Engineer: The target is Universal stress protein A from Chloroflexota, possibly a single domain of it: MFKRILVALDGSTHSQRSFEYAKDLTLKYSAQLVLIHAFGPIPRELGSPIIEQIEAHAVEEGRRIVEQAQAQLANMNLNVTTEILEGPAAEAILRTAETYTCDLIVLGSRGLGTFEGLLLGSVSNTVLQHAKIPVLIVK

The starting binder is a nanobody, numbered sequentially along its chain: QVQLQESGGGLVQPGGSLRLSCAASGSNITDSFLGWYRQAPGKQREPVAISPPDGSAEYAEPVKGRFTISRDNAQNKVYLQMNSLKPEDTAVYYCWLIEIKNLPLSWGQGTQVTVSS

Modelled complex:
């Protein structure tokens, strides 16, 4: 039985499908749900103040993605936690799953920026290789 | 692969105007951060202007009120209108692009702007 489910969001159609599965499982197991969006990393060679401006826009976009997902959970009486983080997405996902003691990670098979023709994006592949808990990959 | 090509540089007298253009290929600029940097002789590259995807614009303090960044998403181009030019504006101007999907930062080849009497 799953007690705390993490789902990663990036605004893609694969991410929306994975969110739908995570939502259904969360309801069926009466679990807690952790929503995570990872952005960046920000290329630092542009320097200040440009990198701060790019970061501010990335945080705002992540907020919009997470809030759109939260709106789809309205009136479901779910315990939901949200995180918006900078960094390599796989590392952010794995660390967040540990921090919240999650027992399932739900991911799309691909995300934004993934090559056509690949079965798994780099984030999904890295999470599968390093996760110590079950990972559900949604195609 | 993203490629950027600047044009519109040249020699202009103080107080004059130039319009720089940057044509992008290999990416749709609609969802990209775009901007301009410049490098004066013997100095490090410095920021000039940024155009985030939401259509806002930000400017470095030395150029505020004189320069305007704009974009034409349909033609996949970004522009820098430079008015009231000063000798201190003499530099090679570079456009740059970051796609919102976190692809690597892309730079143009640069275009020379010279402001002298």
């Amino acid at each position: 039985m799953f007690k705390r489910i993490l789902v990663a969001l990036d605004g893609s159609t694969h991410s929306q499908r994975s969110f739908e599965y995570a939502k259904d499982l969360t309801l069926k197991y009466s679990a807690q749900l952790v929503l995570i969006h990872a952005f960046g990393p920000i290329p630092r060679e542009l320097g200040s103040p440009i990198i701060e401006q790019i970061e501010a826009h990335a945080v705002e976009e992540g907020r919009r993605i997470v809030e759109q997902a939260q709106a789809q959970l309205a009136n479901m009486n779910l315990n939901v936690t949200t995180e918006i983080l900078e960094g390599p997405a796989a590392e952010a996902i794995l660390r967040t799953a540990e921090t919240y003691t999650c027992d399932l990670i739900v991911l799309g098979s691909r995300g934004l920026g993934t090559f056509e023709g690949l079965l798994l994006g780099s984030v999904s592949n890295t999470v599968l290789q390093h996760a110590k808990i079950p990972v559900l990959i949604v195609k | 692969q993203v490629q950027l090509q600047e044009s519109g540089g040249g020699l202009v007298q103080p107080g004059g105007s130039l319009r720089l253009s940057c044509a992008a290929s290999g990416s749709n600029i609609t969802d990209s951060f775009l901007g301009w940097y410049r490098q004066a002789p013997g100095k490090q590259r410095e920021p000039v202007a940024i155009s985030p995807p939401d259509g806002s614009a930000e400017y470095a303090e030395p150029v505020k009120g004189r320069f305007t960044i704009s974009r034409d998403n349909a033609q996949n181009k970004v522009y820098l209108q430079m008015n009231s030019l000063k000798p201190e504006d003499t530099a090679v101007y570079y456009c740059w692009l970051i796609e919102i999907k976190n692809l690597p930062l892309s730079w143009g080849q640069g275009t020379q702007v010279t402001v002298s009497s």

How does it sit?

Analyst: The structures and binding effects are all computed, not measured, and may be mistaken. The nanobody lies along the target's stretch from P43 to H57. Binder Y37, P47, W96 and W107 cover target L46 and I50, with Y37 hydrogen bonding to the L46 backbone. In CDR3, I98 meets target P43, and L105 rests against P43, E45 and L46. Along the helix, CDR1's F33 touches target I54 and H57, while CDR2 contacts Q53 and H57.

Engineer: What happens in the first trial, F33Y?

Analyst: It underperforms the starting design in silico. Binder F33 lies against target I54 and H57, and tyrosine only adds a hydroxyl to that ring. The variant has no reliable predicted pose, however, so contacts cannot explain the loss.

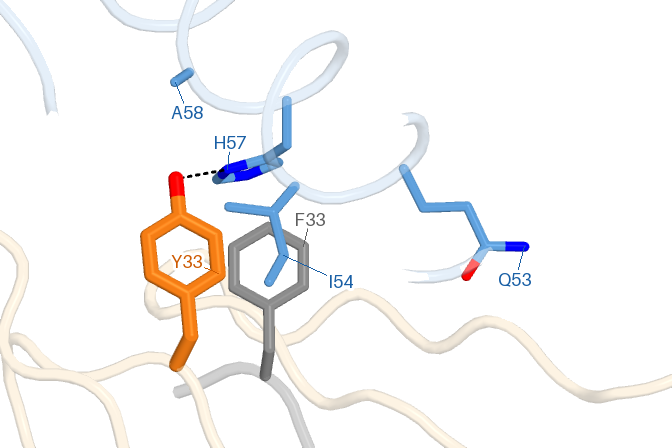
F33Y near target Q53, I54, H57 and A58, with the old side chain gray, the new one orange and target residues blue. These views use one predicted model apiece and draw its polar contacts as dashes; a bond that most other predictions lack is treated as absent in the text.

Engineer: What about N102M with L105K, both in CDR3?

Analyst: This pair underperforms the start in silico. Binder N102 only grazes target G40, whereas L105 sits against P43, E45 and L46. The new pose is uncertain. A charged lysine may suit that partly hydrophobic patch poorly, but the two mutations cannot be separated.

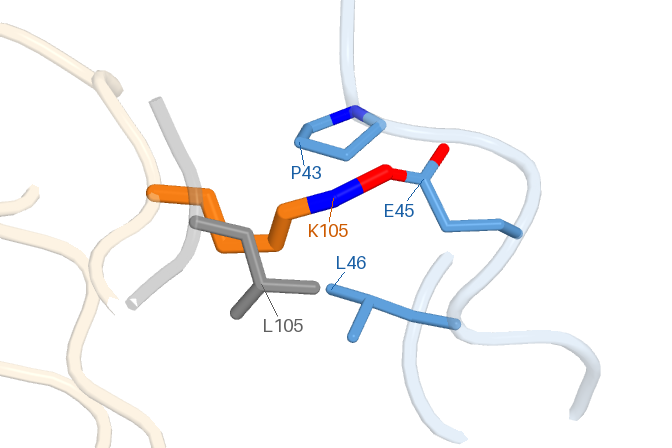
L105K beside target P43, E45 and L46.

Engineer: And F33Y together with L105Y?

Analyst: In silico, it underperforms the starting design. Tyrosines replace the binder's ring at target I54 and H57 and its leucine at P43, E45 and L46, and no dependable pose emerges. F33Y alone also loses ground, so L105Y need not be responsible.

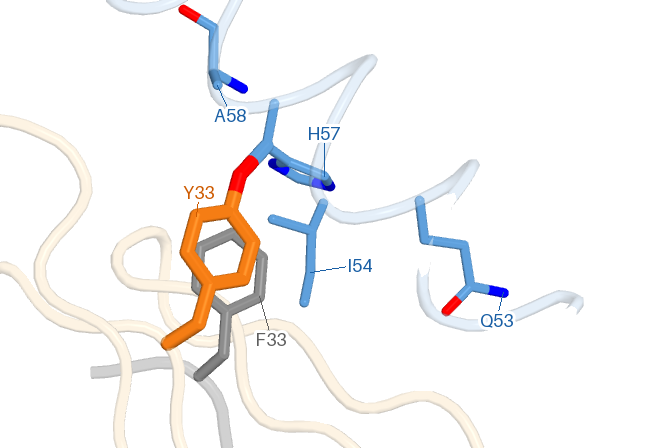
F33Y with target Q53, I54, H57 and A58.

Engineer: How does L103M fare?

Analyst: It outperforms the start in silico and becomes the current lead. In CDR3, L103 has no consistent contact, but methionine reaches target F39, G40, I42 and I54. Its longer, flexible side chain probably fits a hydrophobic surface that branched leucine misses. Binder I50 also picks up target I54, and binder I98 picks up L46.

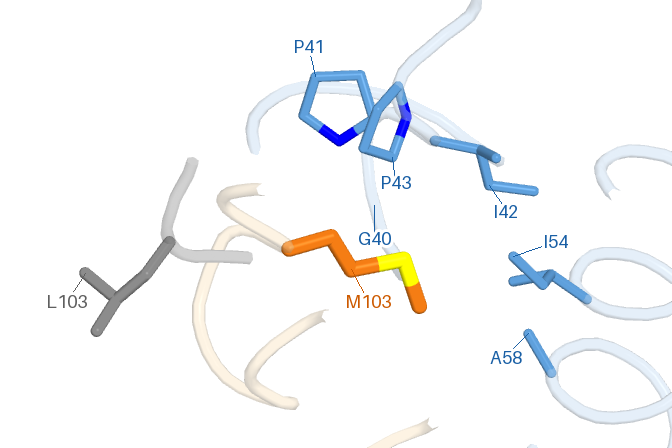
L103M near target G40, P41, I42, P43, I54 and A58, with the old binder laid onto the new pose.

Engineer: Next come F33W, P52A and L105F.

Analyst: Together they underperform the current lead in silico by a wide margin. Larger rings replace binder F33, at target I54 and H57, and L105, at P43, E45 and L46, while alanine trims the proline touching H57. Crowding is conceivable, but the pose is too uncertain to show it.

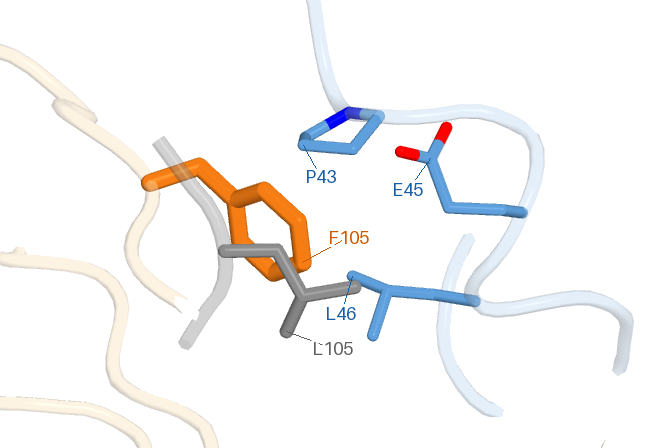
L105F alongside target P43, E45 and L46.

Engineer: What do D54V, M103L and L105Y do?

Analyst: That variant falls far behind, underperforming the current lead in silico. Valine cannot make binder D54's hydrogen bond to target H57, M103L undoes the helpful methionine at F39, G40, I42 and I54, and tyrosine adds bulk beside P43. Each could cost something, though no trustworthy pose is available to check.

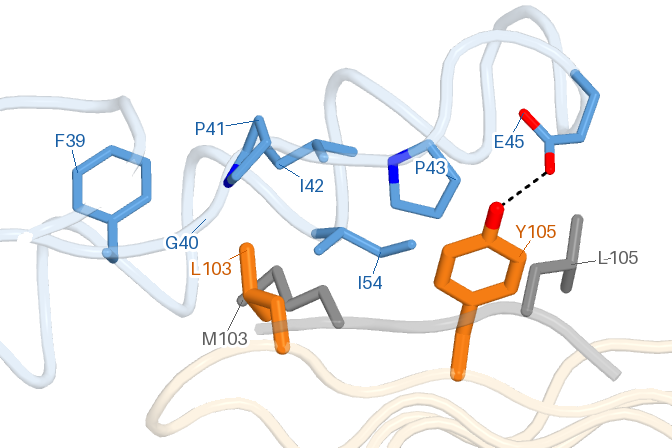
M103L and L105Y with target F39, G40, P41, I42, P43, E45 and I54.

Engineer: How about G55D with I98V?

Analyst: The pair outperforms the current lead in silico, and both mutations carry forward. Binder position 55, in CDR2, makes no lasting contact before or after. The smaller V98 keeps target P43 but gives up L46, and binder I50 loses target I54. These contacts don't account for the gain, and neither mutation can take the credit alone.

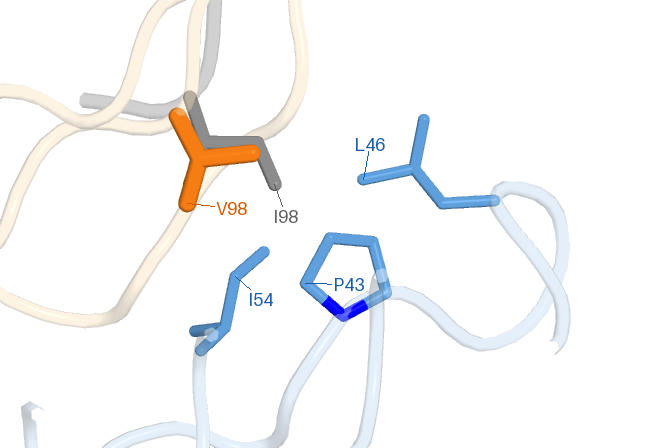
I98V near target P43, L46 and I54.

Engineer: Now take I29V, F33Y and P52L.

Analyst: This combination outperforms the current lead in silico and replaces it. Binder Y33 keeps the contacts with target I54 and H57 and adds a hydrogen bond to H57. L52 touches H57 as proline does, and position 29 stays off the interface. The new bond may help, but F33Y alone sets the starting design back, so any benefit seems to depend on the surrounding sequence.

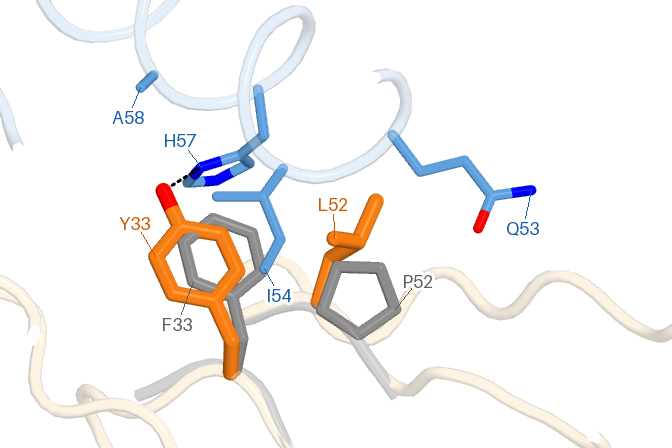
F33Y and P52L beside target Q53, I54, H57 and A58.

Engineer: What comes of N102Q with L105R?

Analyst: In silico, they underperform the current lead badly. Binder Q102 brushes target S122 and V123 in addition to G40 and P41. R105 keeps P43 and E45 and forms a salt bridge with E45, but loses L46. An exposed salt bridge competes with water and may be poor compensation for hydrophobic contact, although Q102 could contribute to the drop.

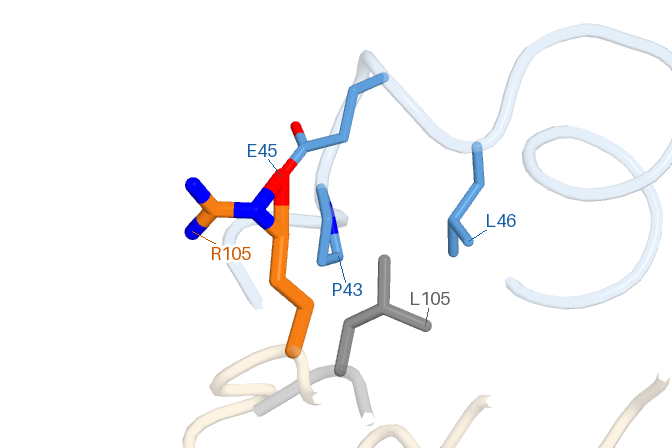
L105R with target P43, E45 and L46.

Engineer: And Y33W with E58A?

Analyst: The result heavily underperforms the current lead in silico. Binder W33 retains target I54, H57 and the hydrogen bond, and also reaches the target's A58. The alanine replacing binder E58 still touches target Q53. With those contacts preserved, they offer no clear explanation for the decline.

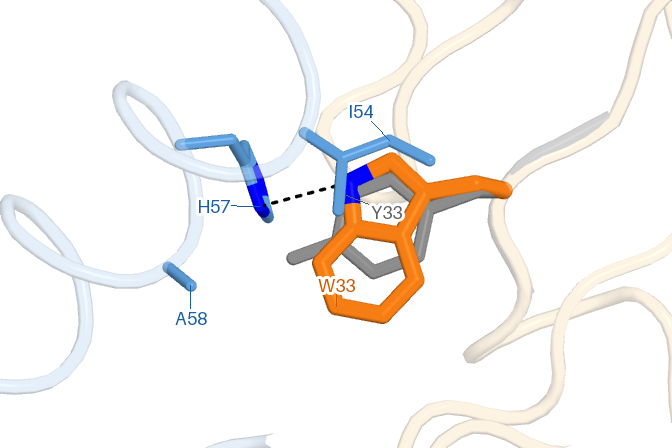
Y33W near target I54, H57 and A58.

Engineer: What does Y33M do by itself?

Analyst: It underperforms the current lead in silico. Methionine still meets target I54 but loses both the contact and the hydrogen bond with H57. That suggests a hydrophobic chain does only part of the job of tyrosine, which offers histidine a flat ring and a polar partner.

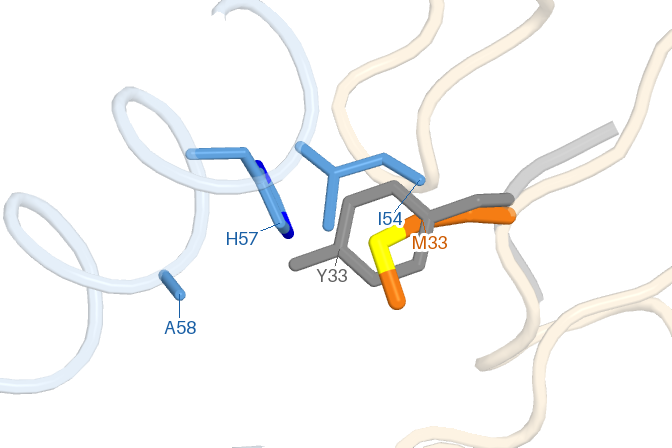
Y33M beside target I54, H57 and A58.

Engineer: How does V98W compare?

Analyst: Against the current lead, it underperforms in silico. Binder V98 touches only target P43, while tryptophan spreads over G40, P41, I42, P43 and I54. Binder D54 gains contact with target H57, and binder I100 with F39. However, binder M103 loses F39 and G40, and binder I50 loses Q53. The large ring seems to compete with M103 for the same surface.

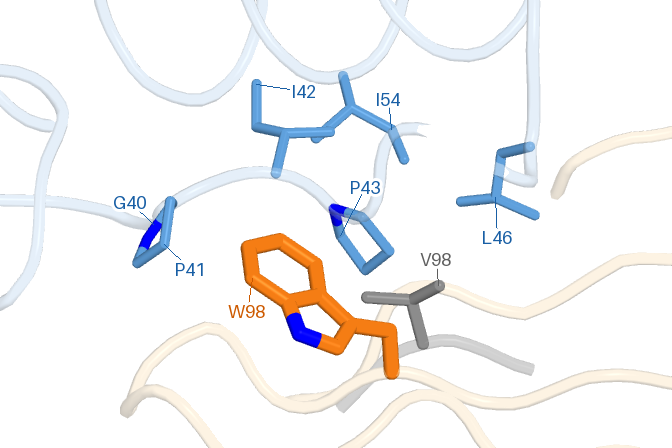
V98W with target G40, P41, I42, P43, L46 and I54.

Engineer: What about V98E, K101N and L105I, all in CDR3?

Analyst: They underperform the current lead in silico, and the gap is large. K101N removes a positive charge near target R110, which should ease repulsion. But V98E puts a charge where valine meets target P43, and L105I reshapes the side chain at P43, E45 and L46. Without a credible pose, the cause stays open.

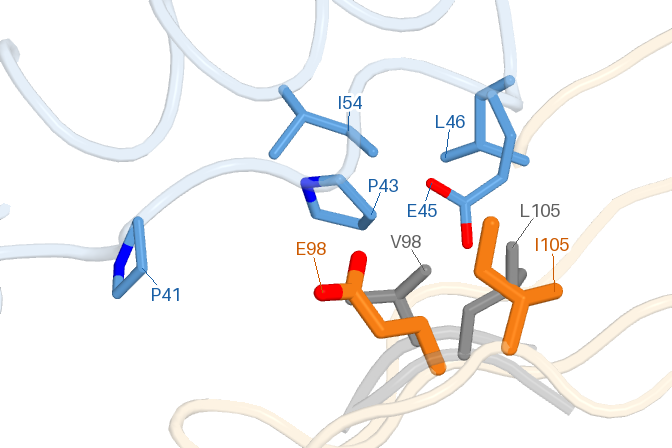
L105I and V98E near target P41, P43, E45, L46 and I54.

Engineer: Suppose the binder takes Y33W, I50N and V98W.

Analyst: It underperforms the current lead sharply in silico. Binder W33 touches target I54 and H57 without the hydrogen bond, N50 keeps target I50 but drops Q53, and W98 again covers G40 through P43 and I54. Binder P47, P53 and W96 lose target I50, H57 and I54, respectively. The two bulky rings may shift the fit, though the polar asparagine could matter too.

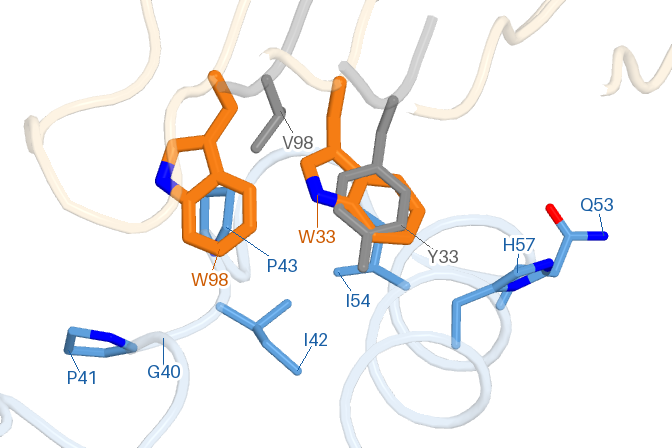
Y33W and V98W with target G40, P41, I42, P43, Q53, I54 and H57.

Engineer: And Y33R, V98I and L105N?

Analyst: In silico, this set underperforms the current lead by a long way. Arginine replaces the binder's ring at target I54 and H57, isoleucine returns beside P43, and asparagine replaces the leucine next to L46. No pose can be placed with confidence. Earlier leads carry I98, so the two polar substitutions are the likelier culprits.

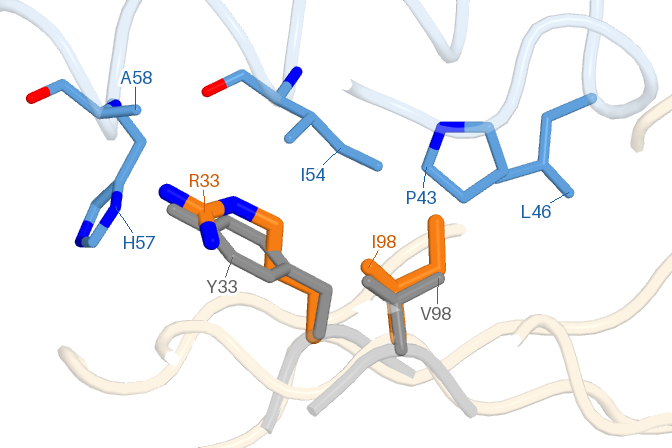
Y33R and V98I near target P43, L46, I54, H57 and A58, with the variant laid onto the earlier design's pose.

Engineer: What is the effect of N102Y?

Analyst: It roughly matches the current lead in silico and is not carried forward. Binder N102 skims target G40 and P41, whereas tyrosine rests against V123. The position appears to have room for a ring, with no clear gain from the new contact.

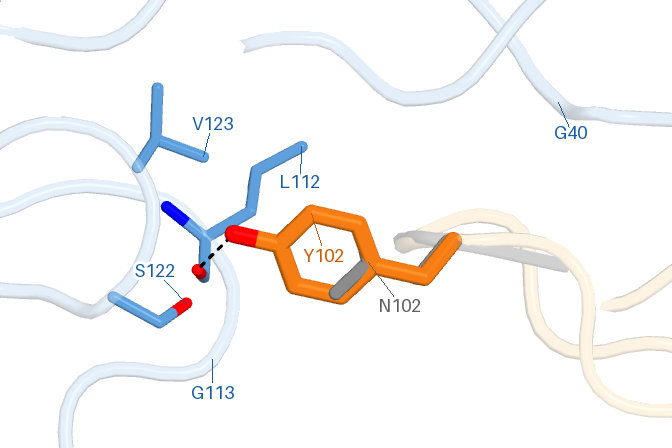
N102Y beside target G40, L112, G113, S122 and V123.

Engineer: How does Y33G turn out?

Analyst: It greatly underperforms the current lead in silico. Glycine gives up tyrosine's contacts with target I54 and H57, including the hydrogen bond. Binder I100 now touches H57, while binder M103 loses F39. Removing the side chain probably leaves a gap that CDR3 cannot adequately fill.

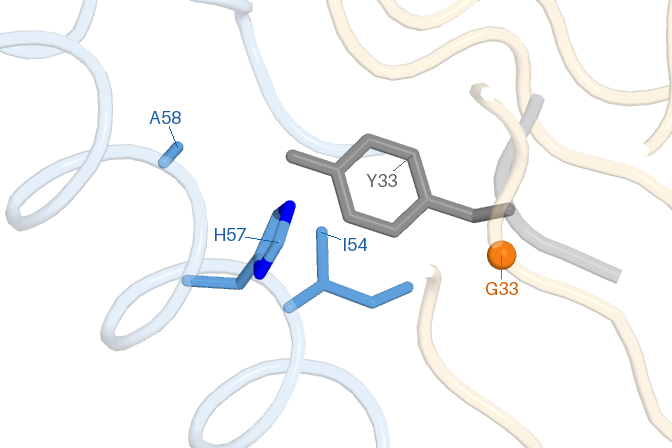
Y33G with target I54, H57 and A58.

Engineer: Which design is best overall?

Analyst: The one carrying I29V, F33Y, P52L, G55D, I98V and L103M. It far outperforms the start in silico, and its interface is predicted with confidence.

Its sequence is: QVQLQESGGGLVQPGGSLRLSCAASGSNVTDSYLGWYRQAPGKQREPVAISLPDDSAEYAEPVKGRFTISRDNAQNKVYLQMNSLKPEDTAVYYCWLVEIKNMPLSWGQGTQVTVSS

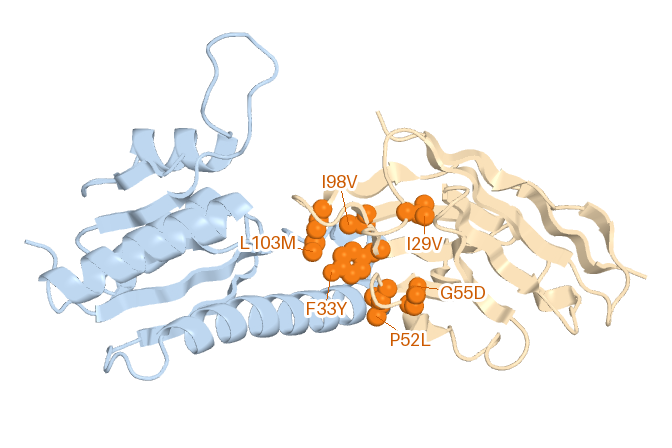
The whole final complex, with the target pale blue, the binder pale orange and side chains that differ from the start as orange spheres.

Engineer: So what does this target want from a binder?

Analyst: The predictions favor hydrophobic cover for target L46 and I50, supplied by binder Y37, P47, W96 and W107, with Y37 bonding to the L46 backbone. Those positions are never varied, so the evidence there is structural only. Methionine at binder 103 is the one gain tied to a single mutation, and it reaches target F39 through I42 and I54. In the final setting, tyrosine at binder 33 is preferred over methionine or glycine, probably because it both covers target I54 and bonds to H57. Binder L52 and P53 also meet H57, while binder I50 and E58 meet Q53.

The predictions also favor a compact hydrophobic residue at binder 98, against target P43, and keeping leucine at 105, against P43, E45 and L46. Every variant that replaces L105 loses ground, though each carries other mutations. They argue against tryptophan at 98 and, less directly, against tryptophan at 33 or a charge at 98 or 105. Extra contacts or a new salt bridge do not guarantee stronger predicted binding, especially when an existing hydrophobic contact is given up.